Target: chloroplastic 2-phytyl-1,4-beta-naphthoquinone methyltransferase from Vitis vinifera.

Target sequence: MIYFYHHFLDLCCGSGDLAFLLSERVGSDGKVIGFDFSRKQLSVASLRQHLLSKACYKNIEWIEGDAIELPFSDCSFDAITMGYGLRNVFDRCKAMQEMFRVLKPGQGYPSLISIKALNHLLHQLRYC

Starting minibinder: SRFRETIDILRDVLLELYEERVAEGDEPVDFFVLVADPDPDDPDDPDGGRLRLFAMENLDREEFDEFLDEMRRA

Folding the sequences together gives this model.
Amino acid sequence: MIYFYHHFLDLCCGSGDLAFLLSERVGSDGKVIGFDFSRKQLSVASLRQHLLSKACYKNIEWIEGDAIELPFSDCSFDAITMGYGLRNVFDRCKAMQEMFRVLKPGQGYPSLISIKALNHLLHQLRYC
Amino acid sequence: SRFRETIDILRDVLLELYEERVAEGDEPVDFFVLVADPDPDDPDDPDGGRLRLFAMENLDREEFDEFLDEMRRA
């Protein structure tokens, strides 16, 4: 069975490189949100979206905001991507809490399955 | 499964992004990826399960290939 309803959140998406790649894989039935604090970056992303003019890119929405208060419902996304980690977010712990909140499923803390993922999470928490 | 499809999509996307960054002479970037994983013992529970965290940090190509294999085996 092929699922057509993958919902991705690309945090700190900048001018959209990762969001475009995601949209190509999920197609018109999926959803990609590109989220960034920089209106200038999102304007570039929106222009690129228009100029590239692919049908699958119609499933991308660009939203300006701060990762510490995501304007999305609980349990909305299948996955969250973020380039450069949380380095540019002032309150990394709060941003992590918001990411956990909007992910499907919205239950408890994540089960860690990778030593690299565990080290990365510990690093983020230490600098929060 | 939805989790497996999500992982396959992400692996494909991360590989293309990595190769584009290398081709442009850019350094690889850190990525932080959170993925929902429904409870594998209850295929009828769409809200059950766990979150999986995958992170990569300054990986060379060999390390990156291992990271993608780890995601596939997750």

Every structure and outcome here is computed rather than measured, so read each effect on binding as a prediction.

## Variant 1

How does E5G+F32P change the starting design's binding to the target?

Prediction: It erodes binding severely. On the binder's first strand, F32 lies against target M82, M96 and M99, whereas proline reaches only M82. In the first helix, glycine gives up most of E5's contact with target Y3 and H6. Lost hydrophobic packing is a likely cause, though either substitution could also unsettle the backbone.

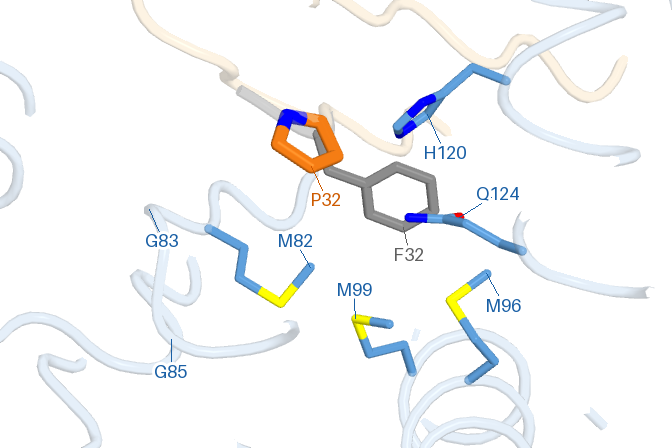
F32P near target M82, M96 and M99, with the old side chain gray, the new one orange and the target's residues blue. Only one of the repeated predictions is pictured each time, with dashes for its possible hydrogen bonds; the discussion ignores those that don't recur across predictions.

## Variant 2

With R52K+E70V, is binding tightened or loosened?

Prediction: Seemingly neither, so the starting design stays. On the second strand, lysine keeps R52's contact with target I113 and adds S111. In the second helix, valine trades E70's hydrogen bond to target S114 for contact with I113. The gains and losses may simply balance.

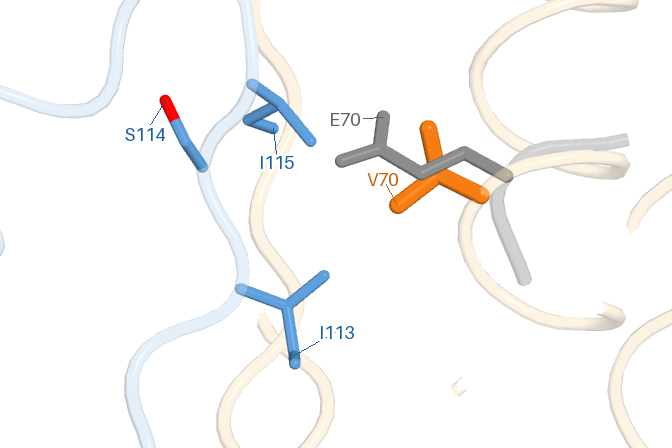
E70V beside target I113, S114 and I115.

## Variant 3

How does I9R change affinity for the target?

Prediction: It probably lowers it sharply. I9, in the first helix, nestles against target H6, F8 and R25. Arginine keeps only R25, and the binder shifts. The site seems to prefer a hydrophobic side chain to a positive charge placed beside another.

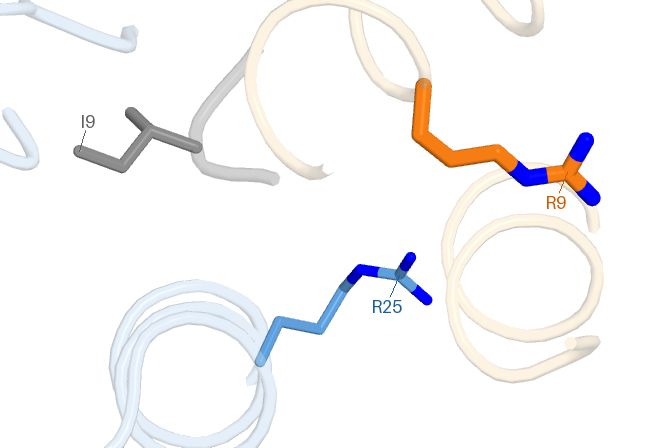
I9R beside target R25, with the old binder overlaid on the new pose.

## Variant 4

Is R2Q+L17R+A55D affinity-enhancing, affinity-reducing or neutral?

Prediction: Strongly affinity-reducing. In the starting design's first helix, R2 forms a salt bridge with target D78 and L17 touches target L21, while A55 on the second strand meets target H120. Glutamine lacks the charge for that bridge, but the variant cannot be placed reliably on the target, so its contacts offer no explanation.

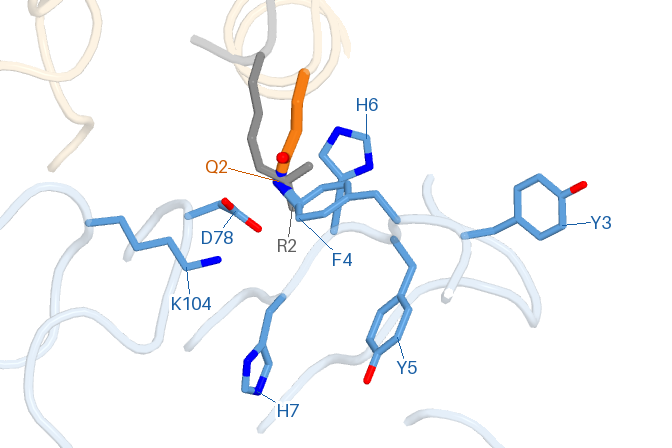
R2Q with target Y5, H6, D78 and K104.

## Variant 5

If R2H+L53K were made, would binding suffer?

Prediction: Yes, badly. Histidine keeps most of R2's contacts, with a hydrogen bond replacing the salt bridge to target D78. On the second strand, L53 rests against target L112, A117 and L121, while lysine finds no lasting partner and the binder moves. A charge probably suits that hydrophobic patch poorly, though the lost bridge may also matter.

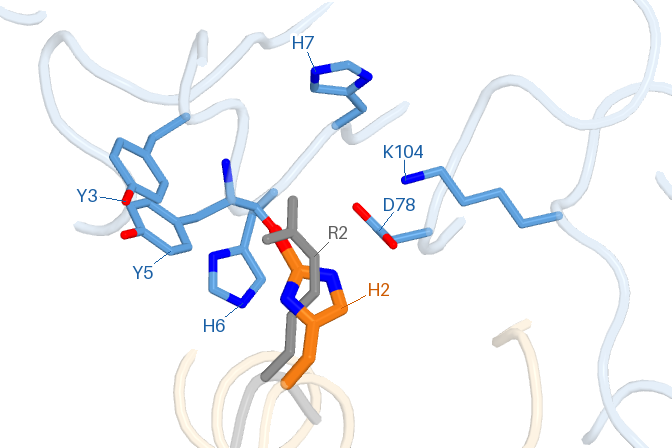
R2H with target Y5, H6 and D78.

## Variant 6

Does L17D bind better or worse than the best design so far?

Prediction: Better, and L17D is carried forward. This first-helix position switches its contact from target L21 to L18. Elsewhere, binder V13 also reaches target L18, and binder F32 gains target L86. Aspartate is no obvious partner for leucine, so the benefit may come from the added packing elsewhere.

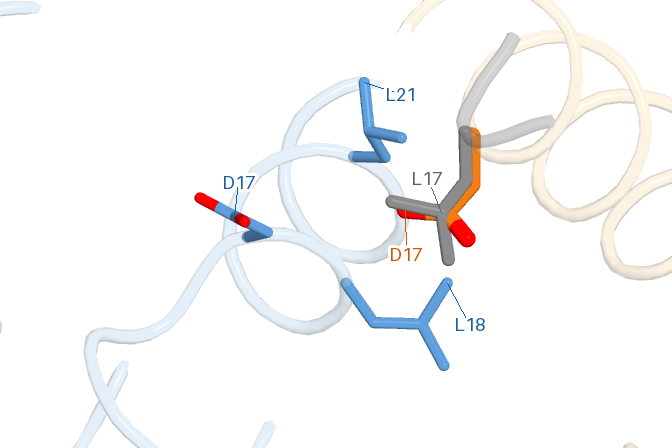
Binder substitution L17D near the target's D17, L18 and L21.

## Variant 7

What does F31Y+A36R do to binding?

Prediction: It erodes binding. Both positions are on the first strand, and residue 31 only grazes the target either way. A36 makes a backbone hydrogen bond with target D78; arginine instead bonds to the backbone of target F100, L103 and G106. The binder shifts and its F32 loses target M96 and M99, which may outweigh the new bonds.

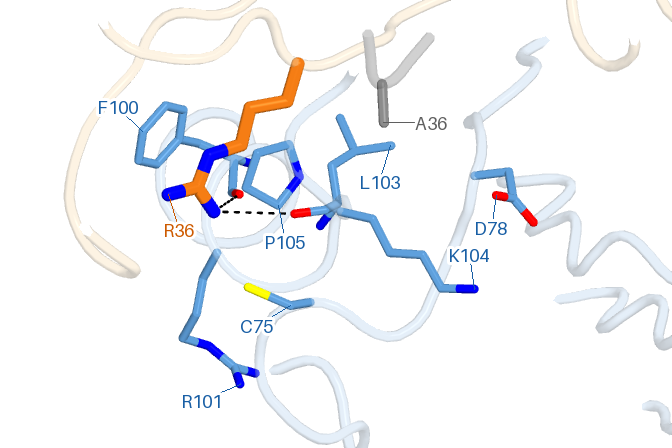
A36R among target D78, F100, L103 and K104.

## Variant 8

With A36R alone, is binding tightened or loosened?

Prediction: Loosened, by the look of it. Arginine makes the same new bonds, again at the expense of the backbone bond to target D78. The binder moves, and its F32 loses target L86 and M96. A36R is thus enough for the predicted loss, perhaps because a small side chain lets the strand sit closely.

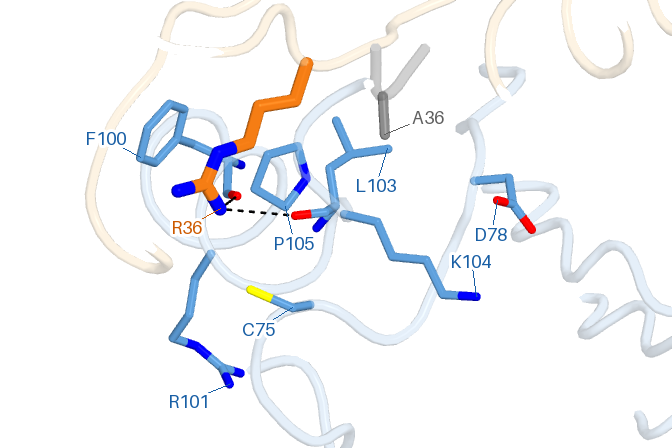
A36R with target D78, F100, L103 and P105.

## Variant 9

How does E16W+R21Y+M56N change affinity?

Prediction: It probably lowers it greatly. In the first helix, tryptophan keeps E16's contact with target L21 but forfeits its salt bridge to R25, while binder Y21 meets target Y84. On the second strand, asparagine loses M56's faint contacts. The binder shifts, losing the backbone bond from its A55 to target S114. No single substitution can be blamed.

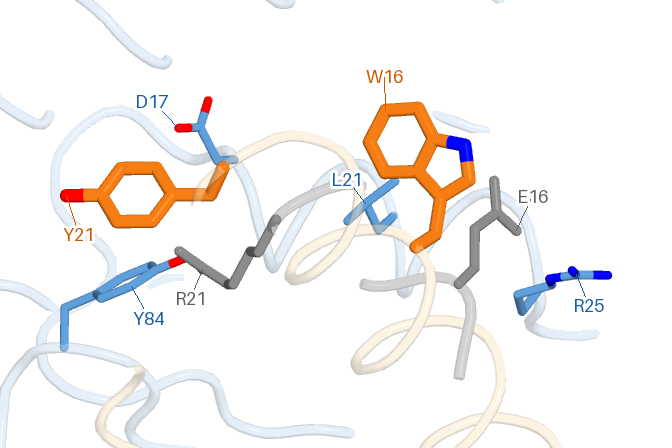
E16W+R21Y near target D17, L21, R25 and Y84.

## Variant 10

Does V29K+G49L count as affinity-enhancing, affinity-reducing or neutral?

Prediction: Affinity-reducing. On the first strand, lysine loses V29's contact with target Y84. Loop residue G49 only skims the target, whereas leucine presses against target K104 and P105. The binder resettles, and its F32 exchanges target L86, M96 and M99 for Q124 and L125, plausibly a poorer setting for the ring.

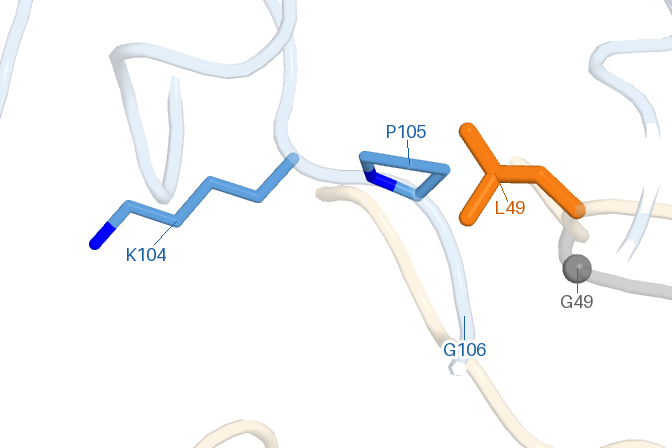
G49L near target K104, P105 and G106, with the old binder overlaid on the new pose.

## Variant 11

Would binding suffer with D30S+R52F+F54Y?

Prediction: No, it would improve, and all three substitutions are kept. On the first strand, serine replaces D30's salt bridge to target R87 with contact to Y84. On the second strand, positions 52 and 54 both leave target I113: F52 has no stable partner, and Y54 just brushes target S114. Binder A36 gains target L103, but the contacts do not readily explain the result.

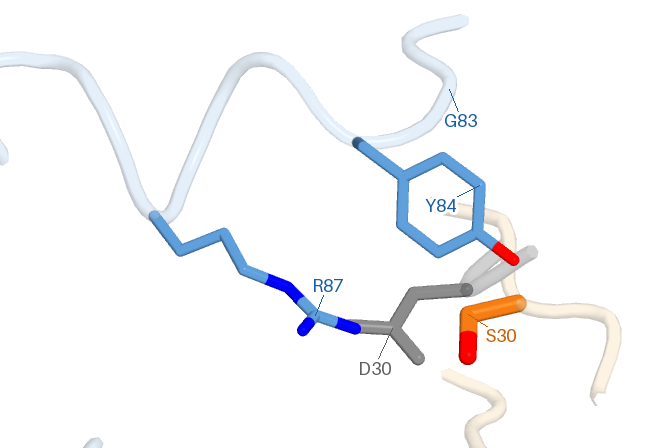
D30S beside target G83, Y84 and R87.

## Variant 12

Is S30D+V35R+F52R better or worse at binding than the best design so far?

Prediction: Far worse. Positions 30 and 52 revert to their starting residues; the former loses target Y84, and the latter still has no lasting contact. On the first strand, V35 sits against target A79, whereas arginine only grazes target F100. The binder shifts, and its F32 loses the backbone bond to target M82. Arginine's bulk may disrupt strand pairing, though V35R is not tested alone.

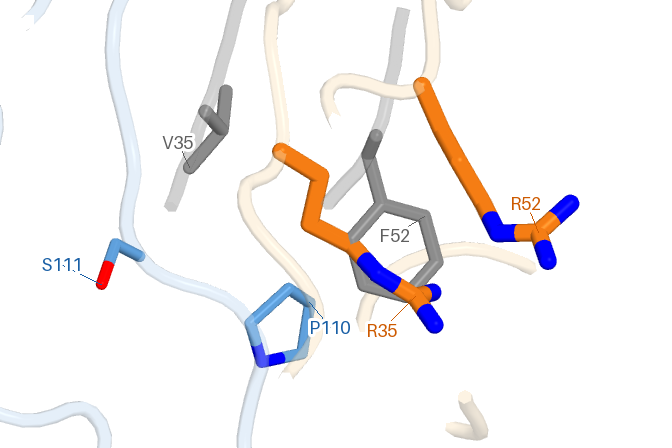
V35R+F52R with target P110 and S111, the old binder overlaid on the new pose.

## Variant 13

How does E5L change binding?

Prediction: It erodes binding. Leucine touches target F4 and H6 from the first helix, just as glutamate does. However, the binder moves: its R2 loses packing with target Y5 and H6, and its V35 leaves target A79, although its L53 gains target A117 and L121. The cost seems indirect.

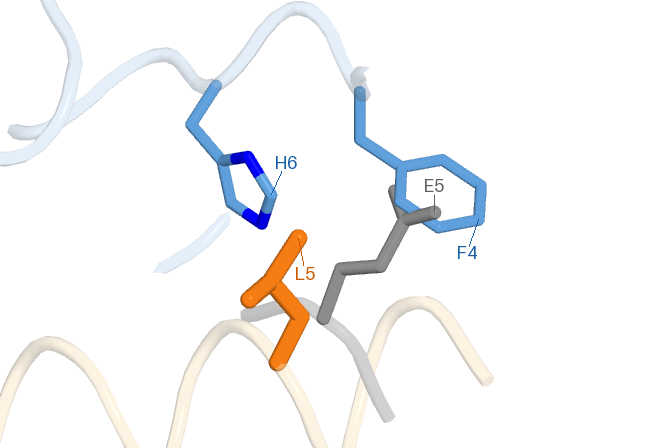
E5L beside target F4 and H6.

## Variant 14

Does V33A tighten or loosen binding?

Prediction: It appears to loosen it greatly. On the first strand, V33 rests on target T81, which alanine scarcely reaches. Binder R2 also loses contacts with target Y5 and H6. Valine's branched side chain probably both fills this space and favors the strand shape needed for pairing.

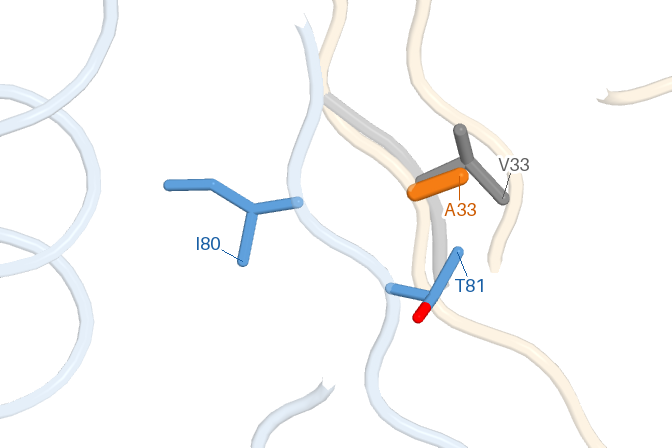
V33A beside target I80 and T81.

## Variant 15

How does E16R+E20R change affinity?

Prediction: It probably raises it, and both substitutions are carried forward. In the first helix, E16 sits near the like-charged target E24, and E20 hardly reaches the target. Now R16 forms a salt bridge with target E24 while keeping L21, and R20 forms one with target D17. Binder R21 also gains target G83 and Y84. Better charge matching is the likely reason, though each arginine's share is unknown.

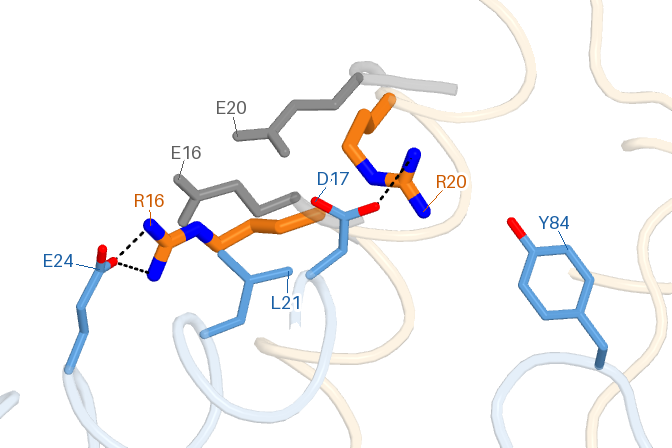
E16R+E20R with target D17, L21, E24 and Y84.

## Variant 16

Is D8I+D37A best classed as affinity-enhancing, affinity-reducing or neutral?

Prediction: Affinity-reducing. Before and after, position 8 in the first helix only skims target R25, and position 37 on the first strand only skims target P105. Binder L34 and P38 lose target I80 and K104 respectively, while the second strand gains backbone bonds to the target. These mixed changes leave the result unexplained.

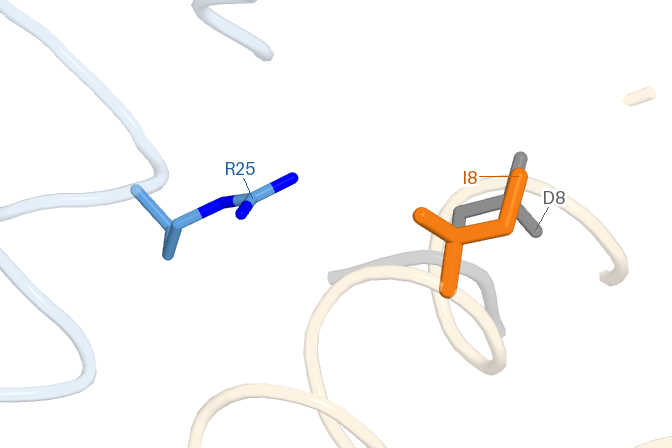
D8I near target R25.

## Variant 17

If F32L+G48A were made, would binding suffer?

Prediction: Yes, severely. Leucine keeps F32's backbone bond and its neighbors apart from target G85, while alanine loses loop residue G48's light contact with the target. Binder L34, P38 and E57 also lose contacts. These changes look modest for so large an effect; leucine may fill the site less fully, or the loop may need glycine's flexibility.

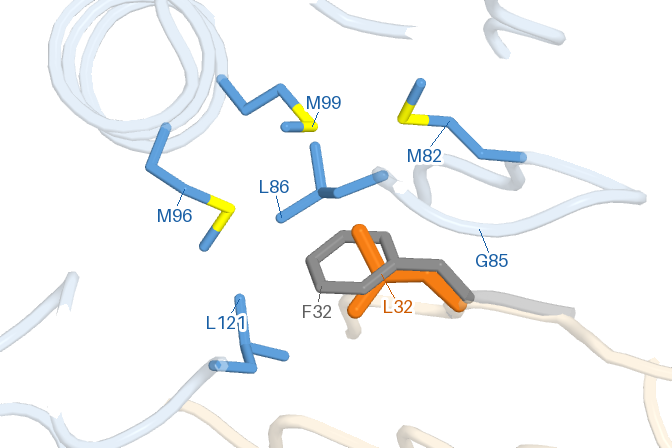
F32L among target M82, G85, L86, M96 and M99.

## Variant 18

Does S30F+P38A+P43T bind better or worse than the best design so far?

Prediction: Far worse. On the first strand, S30 only brushes the target, while phenylalanine adds a backbone bond to target G85 and reaches H120 and Q124. However, binder F32 loses G85. In the loop, alanine gives up P38's contact with target K104, and threonine loses P43's faint touch on target P105. Removing the prolines may loosen the loop, but the three effects cannot be separated.

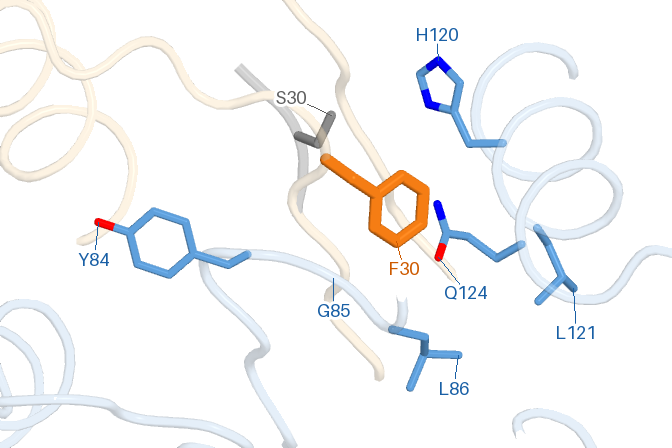
S30F near target G85, H120 and Q124.

## The overall best design

The best design is variant 15, which carries E16R+L17D+E20R+D30S+R52F+F54Y and is predicted to bind far better than the starting design.

Final sequence: SRFRETIDILRDVLLRDYERRVAEGDEPVSFFVLVADPDPDDPDDPDGGRLFLYAMENLDREEFDEFLDEMRRA

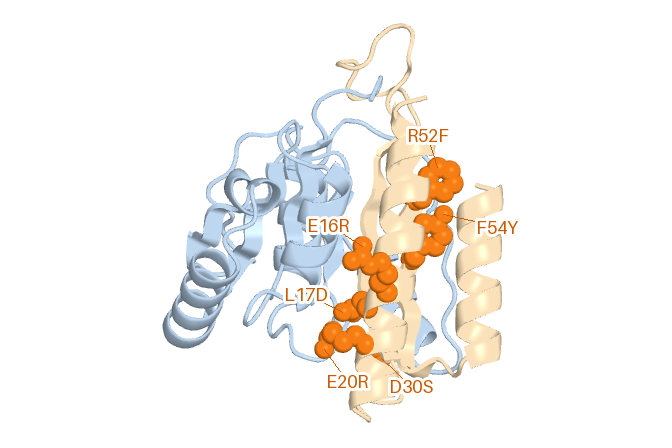
The final complex, with the target pale blue, the binder pale orange and side chains that differ from the start as orange spheres.

## What does this target want from a binder?

The predictions favor a first strand whose residues 32, 34 and 36 pair with the backbone of target M82, I80 and D78. Its side chains are best kept nonpolar: aromatic F32 among the target's methionines, branched V33 on target T81, L34 against target F100 and L103, and small A36. Single substitutions support this at positions 33 and 36; the rest is inferred from contacts and combined changes.

On the first helix, they favor hydrophobic I9 and V13 facing target F8, L18, L21 and L22, flanked by complementary charges: binder R2, D12, R16 and R20 opposite target D78, R25, E24 and D17 respectively. Aspartate is preferred to leucine at binder position 17, while S30, F52 and Y54 are supported only as a group.

The predictions argue against arginine at binder position 9 or 36, alanine at 33 and leucine at 5. Less certainly, they discourage replacing F32 or placing a positive charge at 35 or 53. New contacts tend not to pay when they come with F32 drawn away from its hydrophobic site.